Designing a minibinder against a Succinatimonas tetratricopeptide repeat protein

The target is a tetratricopeptide repeat protein from Succinatimonas, possibly just one domain of it.

Target sequence: MQILEKEKISALIQIGFAGCAKGQIFQARRLFEGLLCADSELVGAKIGLAFSYIVVDDFDKADQILDELLVSHSDDADVKAMKVFSLALQKKSEEAKKLASSVDASQQSAYNLCQDALNLLDR

The site is mostly helical, mixing nonpolar side chains with polar and charged ones. The binder has 87 residues.

Starting design: MSEDEKRVEKYKKMSAEELEKKLKELVEKFAKKEKELAEVYSDIVVLVIFLILKGDDSYKELLKEFLEAVAKQSDNYDILMYIFNMV

Computed backbone of the complex, before any changes:
């Protein structure tokens, strides 16, 4: 039985994402790392750590995290979508499009992120 | 004329010494505001955690307002809202 409900864990991950977006990088990473100390299998927190590197253009570190996640969670639409976003920011158009094609439209949030990330390539 | 354009016109009229003094002032102000924002963000995290521990769900609506405010201040509103809703 989880000590915290999934909804509450998701709220903390969202605060971490917002911190990254507003330049509170180290504080957001500590939050994600704290969540991973409580449950090392929180994919959302690992995606958050990758995002923390994307926002400072450390794509080597971000992609290292995301590629490791893709090995262990090869069909996770959220991991794929964040990788598509990373690839699009790097202008790796063919890789981004290829990976995005594997995200089904039924995975609404991940699919929408992929499409908006691919639009960055056309701008 | 926008506020940004008014500031640029003022700066164009300043001497190098005046510009350097103004730049130093703004660098110091920037550091202070960054520290204040970091403290506010850390407190937001702590307060949400304490509300969760008390079994109080009132943070949920305020969290939605916070995330919306962050996304609205970005050039990438839709991307940020999708990222926030991935989890």
């Amino acid at each position: 039985m989880q000590i915290l409900e999934k909804e509450k864990i998701s709220a903390l991950i969202q605060i971490g994402f917002a911190g990254c977006a507003k330049g509170q990088i180290f504080q957001a990473r500590r939050l994600f790392e704290g969540l991973l100390c409580a449950d090392s299998e929180l994919v959302g927190a690992k995606i958050g750590l990758a995002f923390s590197y994307i926002v400072v253009d450390d794509f080597d570190k971000a992609d290292q995290i995301l590629d490791e996640l893709l090995v262990s969670h090869s069909d996770d639409a959220d991991v794929k979508a964040m990788k598509v976003f990373s690839l699009a920011l790097q202008k790796k158009s063919e890789e981004a499009k290829k990976l995005a094609s594997s995200v089904d439209a039924s995975q609404q949030s991940a699919y929408n992120l992929c499409q908006d990330a691919l639009n960055l390539l056309d701008r | 004329m926008s506020e940004d354009e008014k500031r640029v016109e003022k700066y164009k009229k300043m001497s190098a010494e005046e510009l350097e003094k103004k730049l130093k002032e703004l660098v110091e102000k920037f550091a202070k505001k960054e520290k204040e924002l970091a403290e506010v963000y850390s407190d937001i995290v702590v307060l949400v955690i304490f509300l969760i521990l008390k079994g109080d769900d009132s943070y949920k609506e305020l969290l939605k307002e916070f995330l919306e405010a962050v996304a609205k201040q970005s050039d990438n509103y839709d991307i940020l809202m999708y990222i926030f809703n991935m989890v």

All structures and binding outcomes here come from computation rather than experiment. Each mutant is made from, and compared with, the baseline, meaning the best design so far.

1. What does L47I do in the binder's third helix? Prediction: binding is essentially unchanged. Neither leucine nor its isomer makes lasting contact with the target, so the starting design remains the baseline.

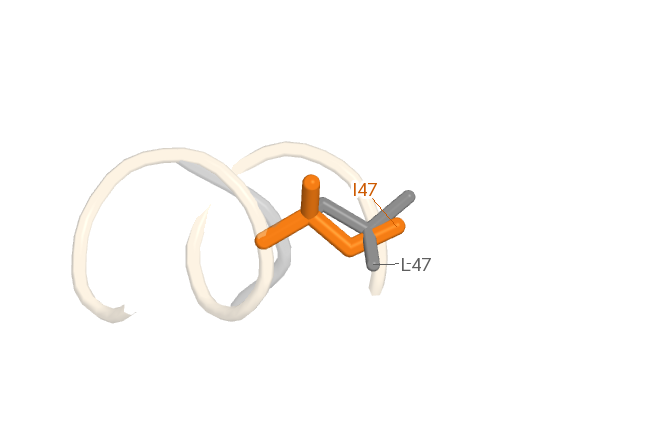
L47I, with no target residue near enough to draw; close-ups show old side chains in gray, new ones in orange and target residues in blue. Dashes in these pictures mark polar contacts in a single prediction; the text counts only contacts that most of the models share.

2. How does D78N/F84L in the fifth helix fare? Prediction: it scores far below the baseline and is dropped. Binder Asp78 sits near the like-charged target Asp116, while binder Phe84 rests against target Phe17 and Ala18 and makes a backbone hydrogen bond to Gln14. The mutant has no reliable placement, and this pair alone cannot show which substitution is responsible.

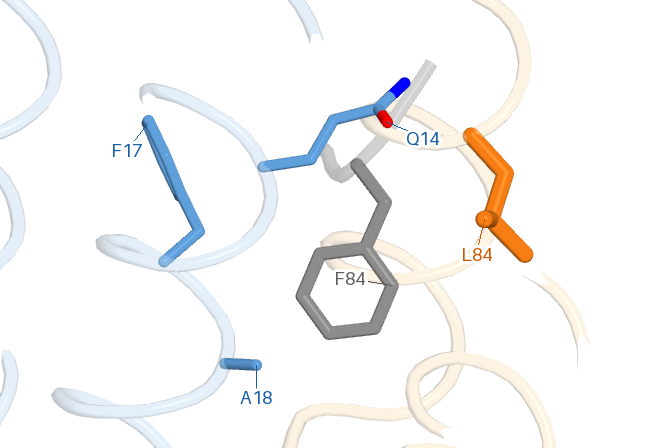
F84L with target Gln14, Phe17 and Ala18.

3. What follows from L37T in the third helix? Prediction: the modelled interaction gets much stronger, and this becomes the baseline. Both side chains only graze target Gln24, but binder Phe30 now meets target Lys22. The smaller, more polar threonine may let its neighbors settle differently, though the contacts hardly explain so large a gain.

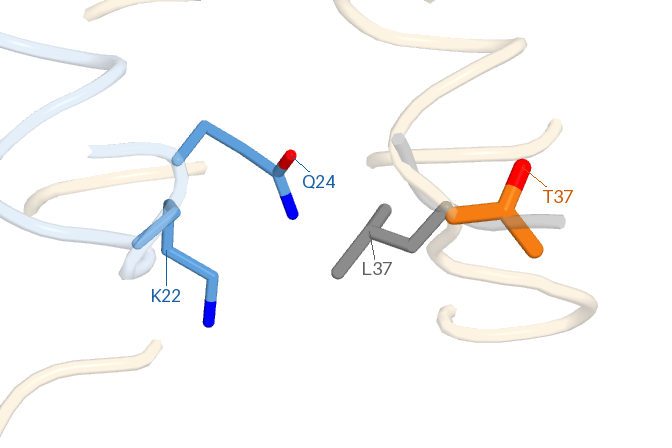
L37T with target Lys22 and Gln24.

4. What about N76R/Y82S, in a loop and the following fifth helix? Prediction: the effect is positive, and both are carried forward. Arg76 brushes target Phe85 and Leu89, where asparagine had no stable contact. Ser82 keeps the tyrosine's contacts with target Asn112 and Leu113 but leaves Asp116. Binder Met86 gains target Ser109 and Ala110, and binder Lys60 packs against target Glu7. Removing the ring may let the helix fit better, but neither substitution is tested alone.

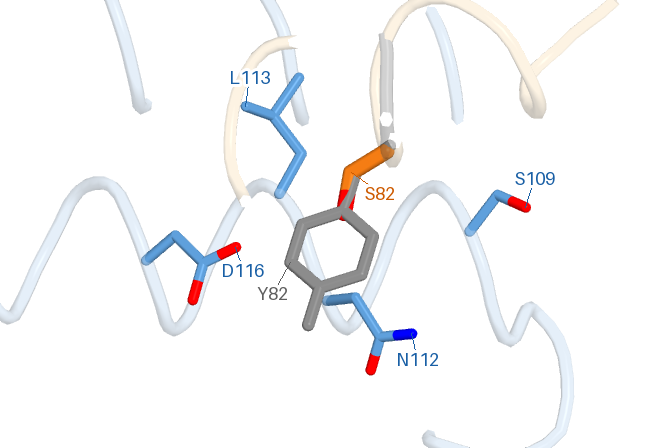
Y82S with target Ser109, Asn112, Leu113 and Asp116.

5. What happens with M86S, near the binder's end? Prediction: binding is greatly reduced, so methionine stays. Met86 reaches target Asp78, Ser109, Ala110 and Leu113, whereas the serine mutant cannot be positioned with confidence. A short polar side chain probably cannot fill that space.

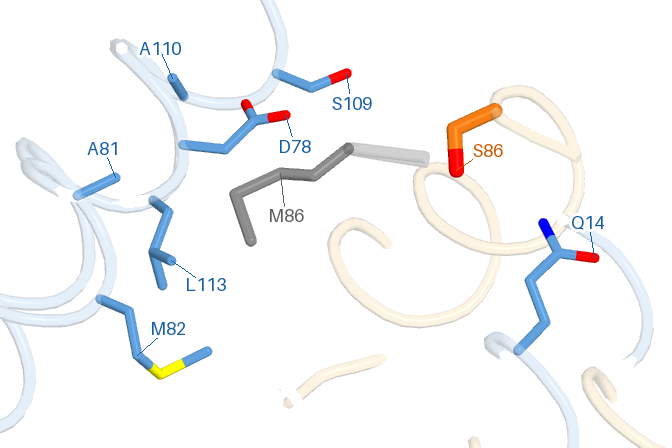
M86S overlaid on the baseline's pose, with target residues including Asp78, Ser109, Ala110 and Leu113.

6. How does I79V affect the fifth helix? Prediction: it scores level with the baseline, which stands. Valine, one carbon smaller, keeps target Phe85 and Asp116 but loses Leu120, a contact that seems dispensable.

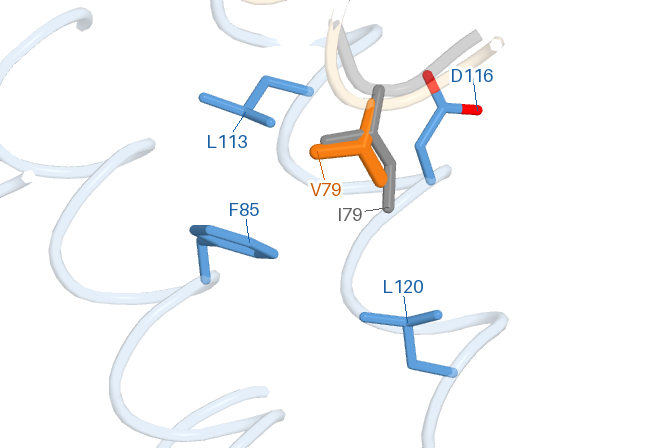
I79V with target Phe85, Leu113, Asp116 and Leu120.

7. What does S82N bring? Prediction: the effect is neutral, and serine is retained. Asparagine preserves the contacts with target Asn112 and Leu113 and adds a hydrogen bond to Asp116. That bond may merely replace bonds to water.

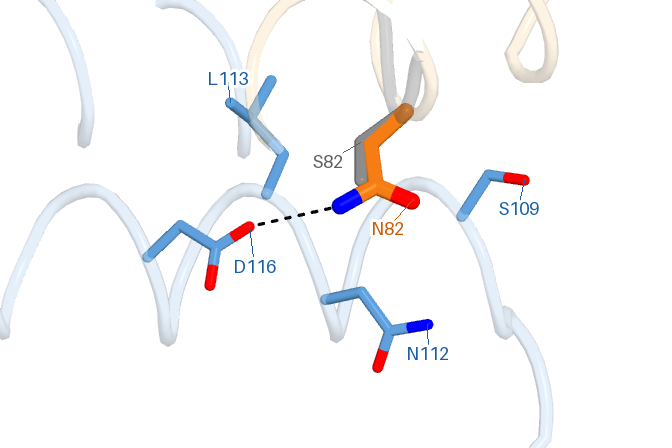
S82N with target Ser109, Asn112, Leu113 and Asp116.

8. What does D78N do by itself? Prediction: binding is about the same, and the baseline holds. Asparagine removes the like-charge pairing and only skims target Asp116, so that repulsion appears minor. This points to F84L as the likelier cause of the loss in mutant 2, although the baseline has since changed.

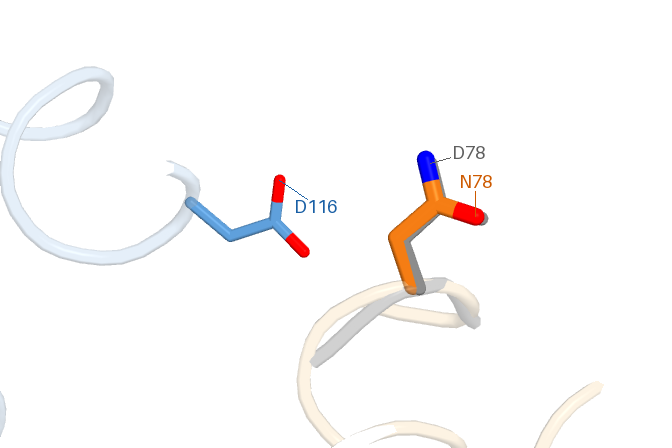
D78N with target Asp116.

9. How does R76K compare? Prediction: the modelled interaction stays much as it is, so arginine remains. Lysine keeps the positive charge and trades glancing contacts with target Phe85 and Leu89 for an equally faint one with Leu120.

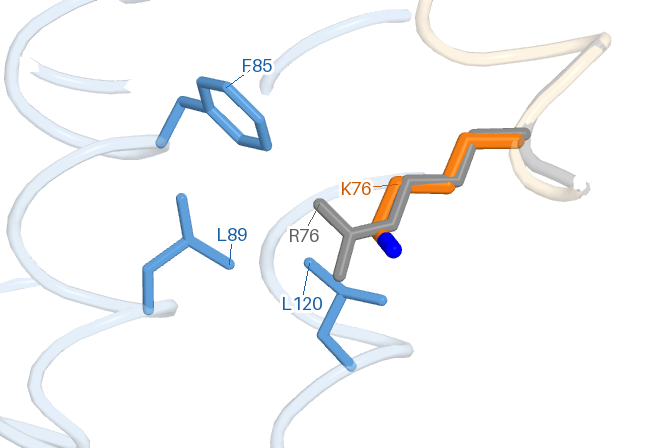
R76K with target Phe85, Leu89 and Leu120.

10. What comes of V70A in the fourth helix? Prediction: it is computed to be neutral and is not adopted. Valine lies against target Ala18 and Lys22, which alanine scarcely reaches. Binder Gln73 now packs against that lysine, perhaps compensating. Meanwhile binder Lys60 loses its packing on target Glu7, and binder Asp78 leaves target Asp116.

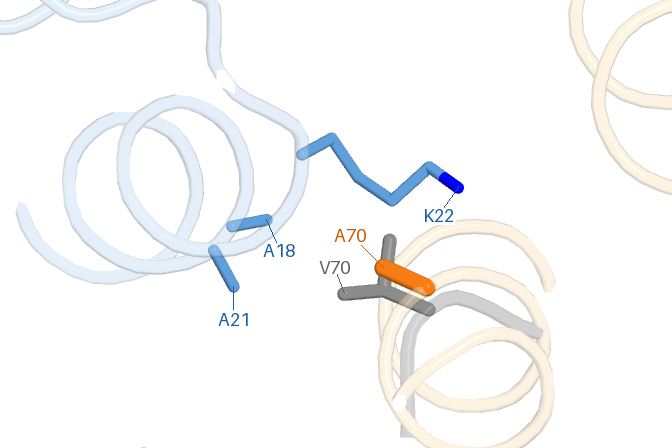
V70A with target Ala18, Ala21 and Lys22.

11. What does the charge reversal R76D do? Prediction: binding is roughly unchanged, as is the baseline. Aspartate gives up the light contacts with target Phe85 and Leu89. Elsewhere, binder Phe30 and Ala38 reach target Gln24, Ala38 also meets Gln27, and binder Ile52 loses target Leu12. Since either charge serves, position 76 seems to contribute little.

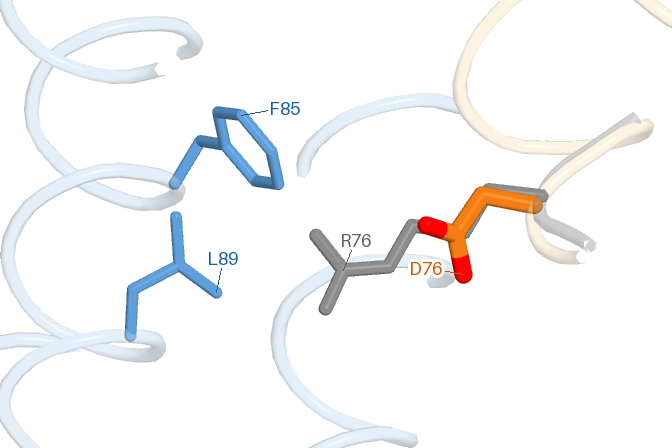
R76D with target Phe85 and Leu89.

12. Where does Q73R/I83G land? Prediction: the effect is strongly negative, and both are discarded. Binder Gln73 hydrogen-bonds to target Lys22, which the like-charged arginine only grazes. Binder Ile83 nestles among target Phe17, Phe51, Met82 and Leu113, while glycine keeps just a trace of contact with Phe17. Emptying that pocket with a residue that also destabilizes helices is a plausible cause, but the two substitutions are not separated.

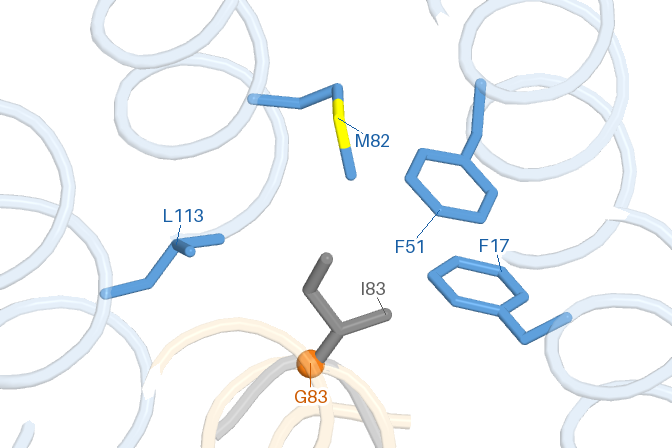
I83G with target Phe17, Phe51, Met82 and Leu113.

13. What is the effect of I49E in the third helix? Prediction: the modelled interaction gets much weaker, so isoleucine stays. Glutamate actually makes fuller contact with target Leu12, but placing a charge against a nonpolar side chain probably costs it water without supplying a partner. Binder Phe30 and Lys60 also lose their packing on target Lys22 and Glu7, respectively.

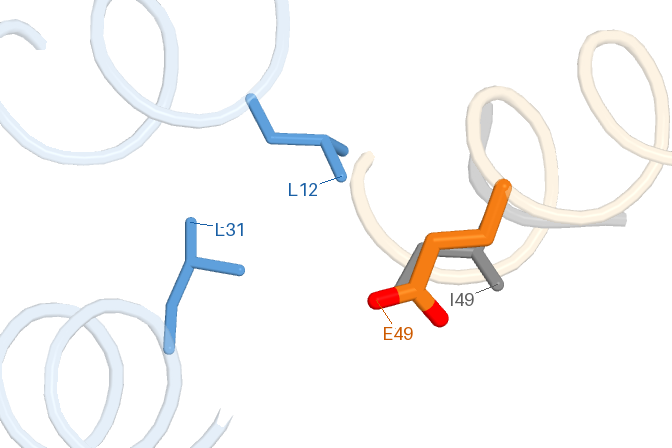
I49E with target Leu12 and Leu31.

14. How does F30W/F66Q, in the second and fourth helices, score? Prediction: below the baseline, so it is set aside. Tryptophan extends the contact with target Lys22 to Ala18 and Gly19 and adds a backbone hydrogen bond to Lys22. Glutamine, however, loses the contact of binder Phe66 with target Ala18. Losing that nonpolar cover may outweigh the gains, or tryptophan may crowd the site; the pair cannot tell us which.

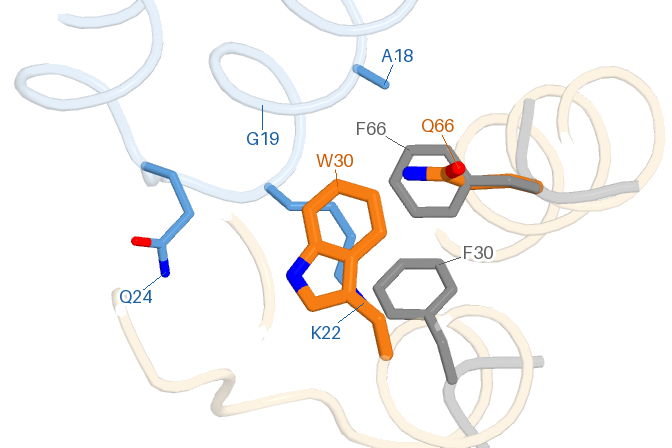
F30W/F66Q with target Ala18, Gly19, Lys22 and Gln24.

15. What changes with D57E in the fourth helix? Prediction: binding is little altered, and aspartate is kept. Its salt bridge with target Lys8 gives way to a glutamate near the like-charged target Glu7. That sounds costly, so this bridge apparently carries little weight.

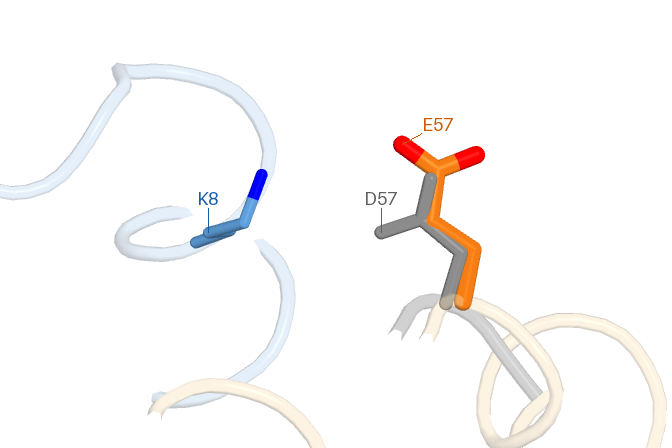
D57E with target Lys8.

16. What does S42D do in the third helix? Prediction: it is computed to be favorable and becomes the baseline. Serine brushes target Gln27, and aspartate also brushes Arg30. Binder Asp4 forms a salt bridge with that arginine, binder Thr37 settles against target Lys22 and Gln24, and binder Asp78 moves away from target Asp116. Negative charge probably suits the surroundings of target Arg30, though the gain may be largely indirect.

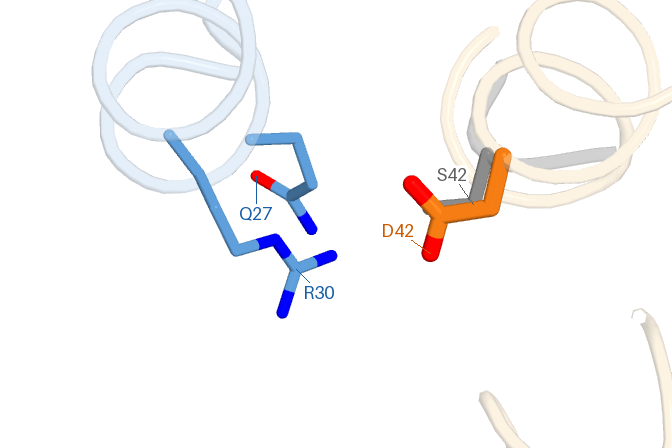
S42D with target Gln27 and Arg30.

17. And Y41F, one position earlier? Prediction: binding is reduced, so tyrosine stays. Phenylalanine still contacts target Ile15, Gly19 and Gln27 and trades Gln24 for Ala28, but it lacks the hydroxyl that bonds to the Ile15 backbone. Binder Thr37 also loses target Lys22, and binder Asp78 again nears target Asp116. New packing on target Leu12 and Leu31 does not compensate, suggesting that the hydrogen bond helps seat this helix.

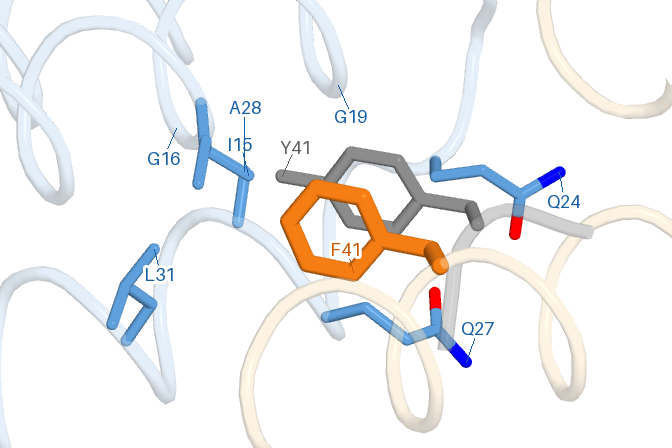
Y41F with target residues including Ile15, Gly19, Gln24, Gln27 and Ala28.

The best design overall is mutant 16, carrying L37T/S42D/N76R/Y82S. It scores far above the starting design, with a confidently predicted interface.

Final design: MSEDEKRVEKYKKMSAEELEKKLKELVEKFAKKEKETAEVYDDIVVLVIFLILKGDDSYKELLKEFLEAVAKQSDRYDILMSIFNMV

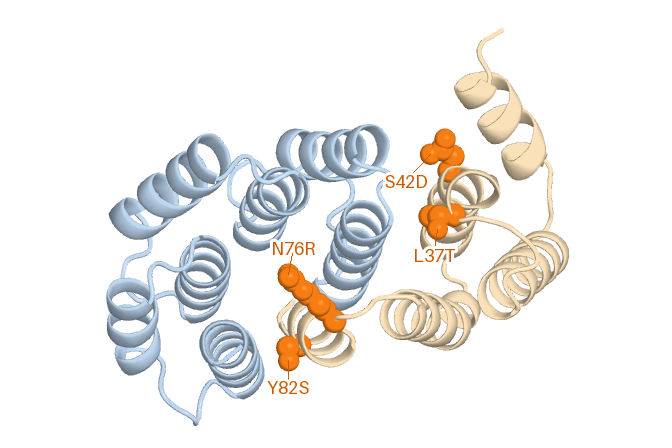
The final complex, with the target pale blue, the binder pale orange and side chains that differ from the start as orange spheres.

What does this target want from a binder? The predictions favor a long nonpolar side chain at binder position 86, against target Leu113, and tyrosine at 41, bonded to the target's Ile15 backbone. Paired substitutions argue, less directly, for keeping Ile83 in its hydrophobic pocket, Phe84 and Phe66 over target Ala18, and Gln73 beside target Lys22.

Around that core, they favor threonine over leucine at binder position 37, aspartate at 42 near target Arg30, and serine or asparagine at 82. Binder positions 47, 57, 70, 76, 78 and 79 tolerate the substitutions tried. The predictions discourage negative charge beside target Leu12, shrinking the binder's large nonpolar side chains at the core, and assuming that an added contact means a better design.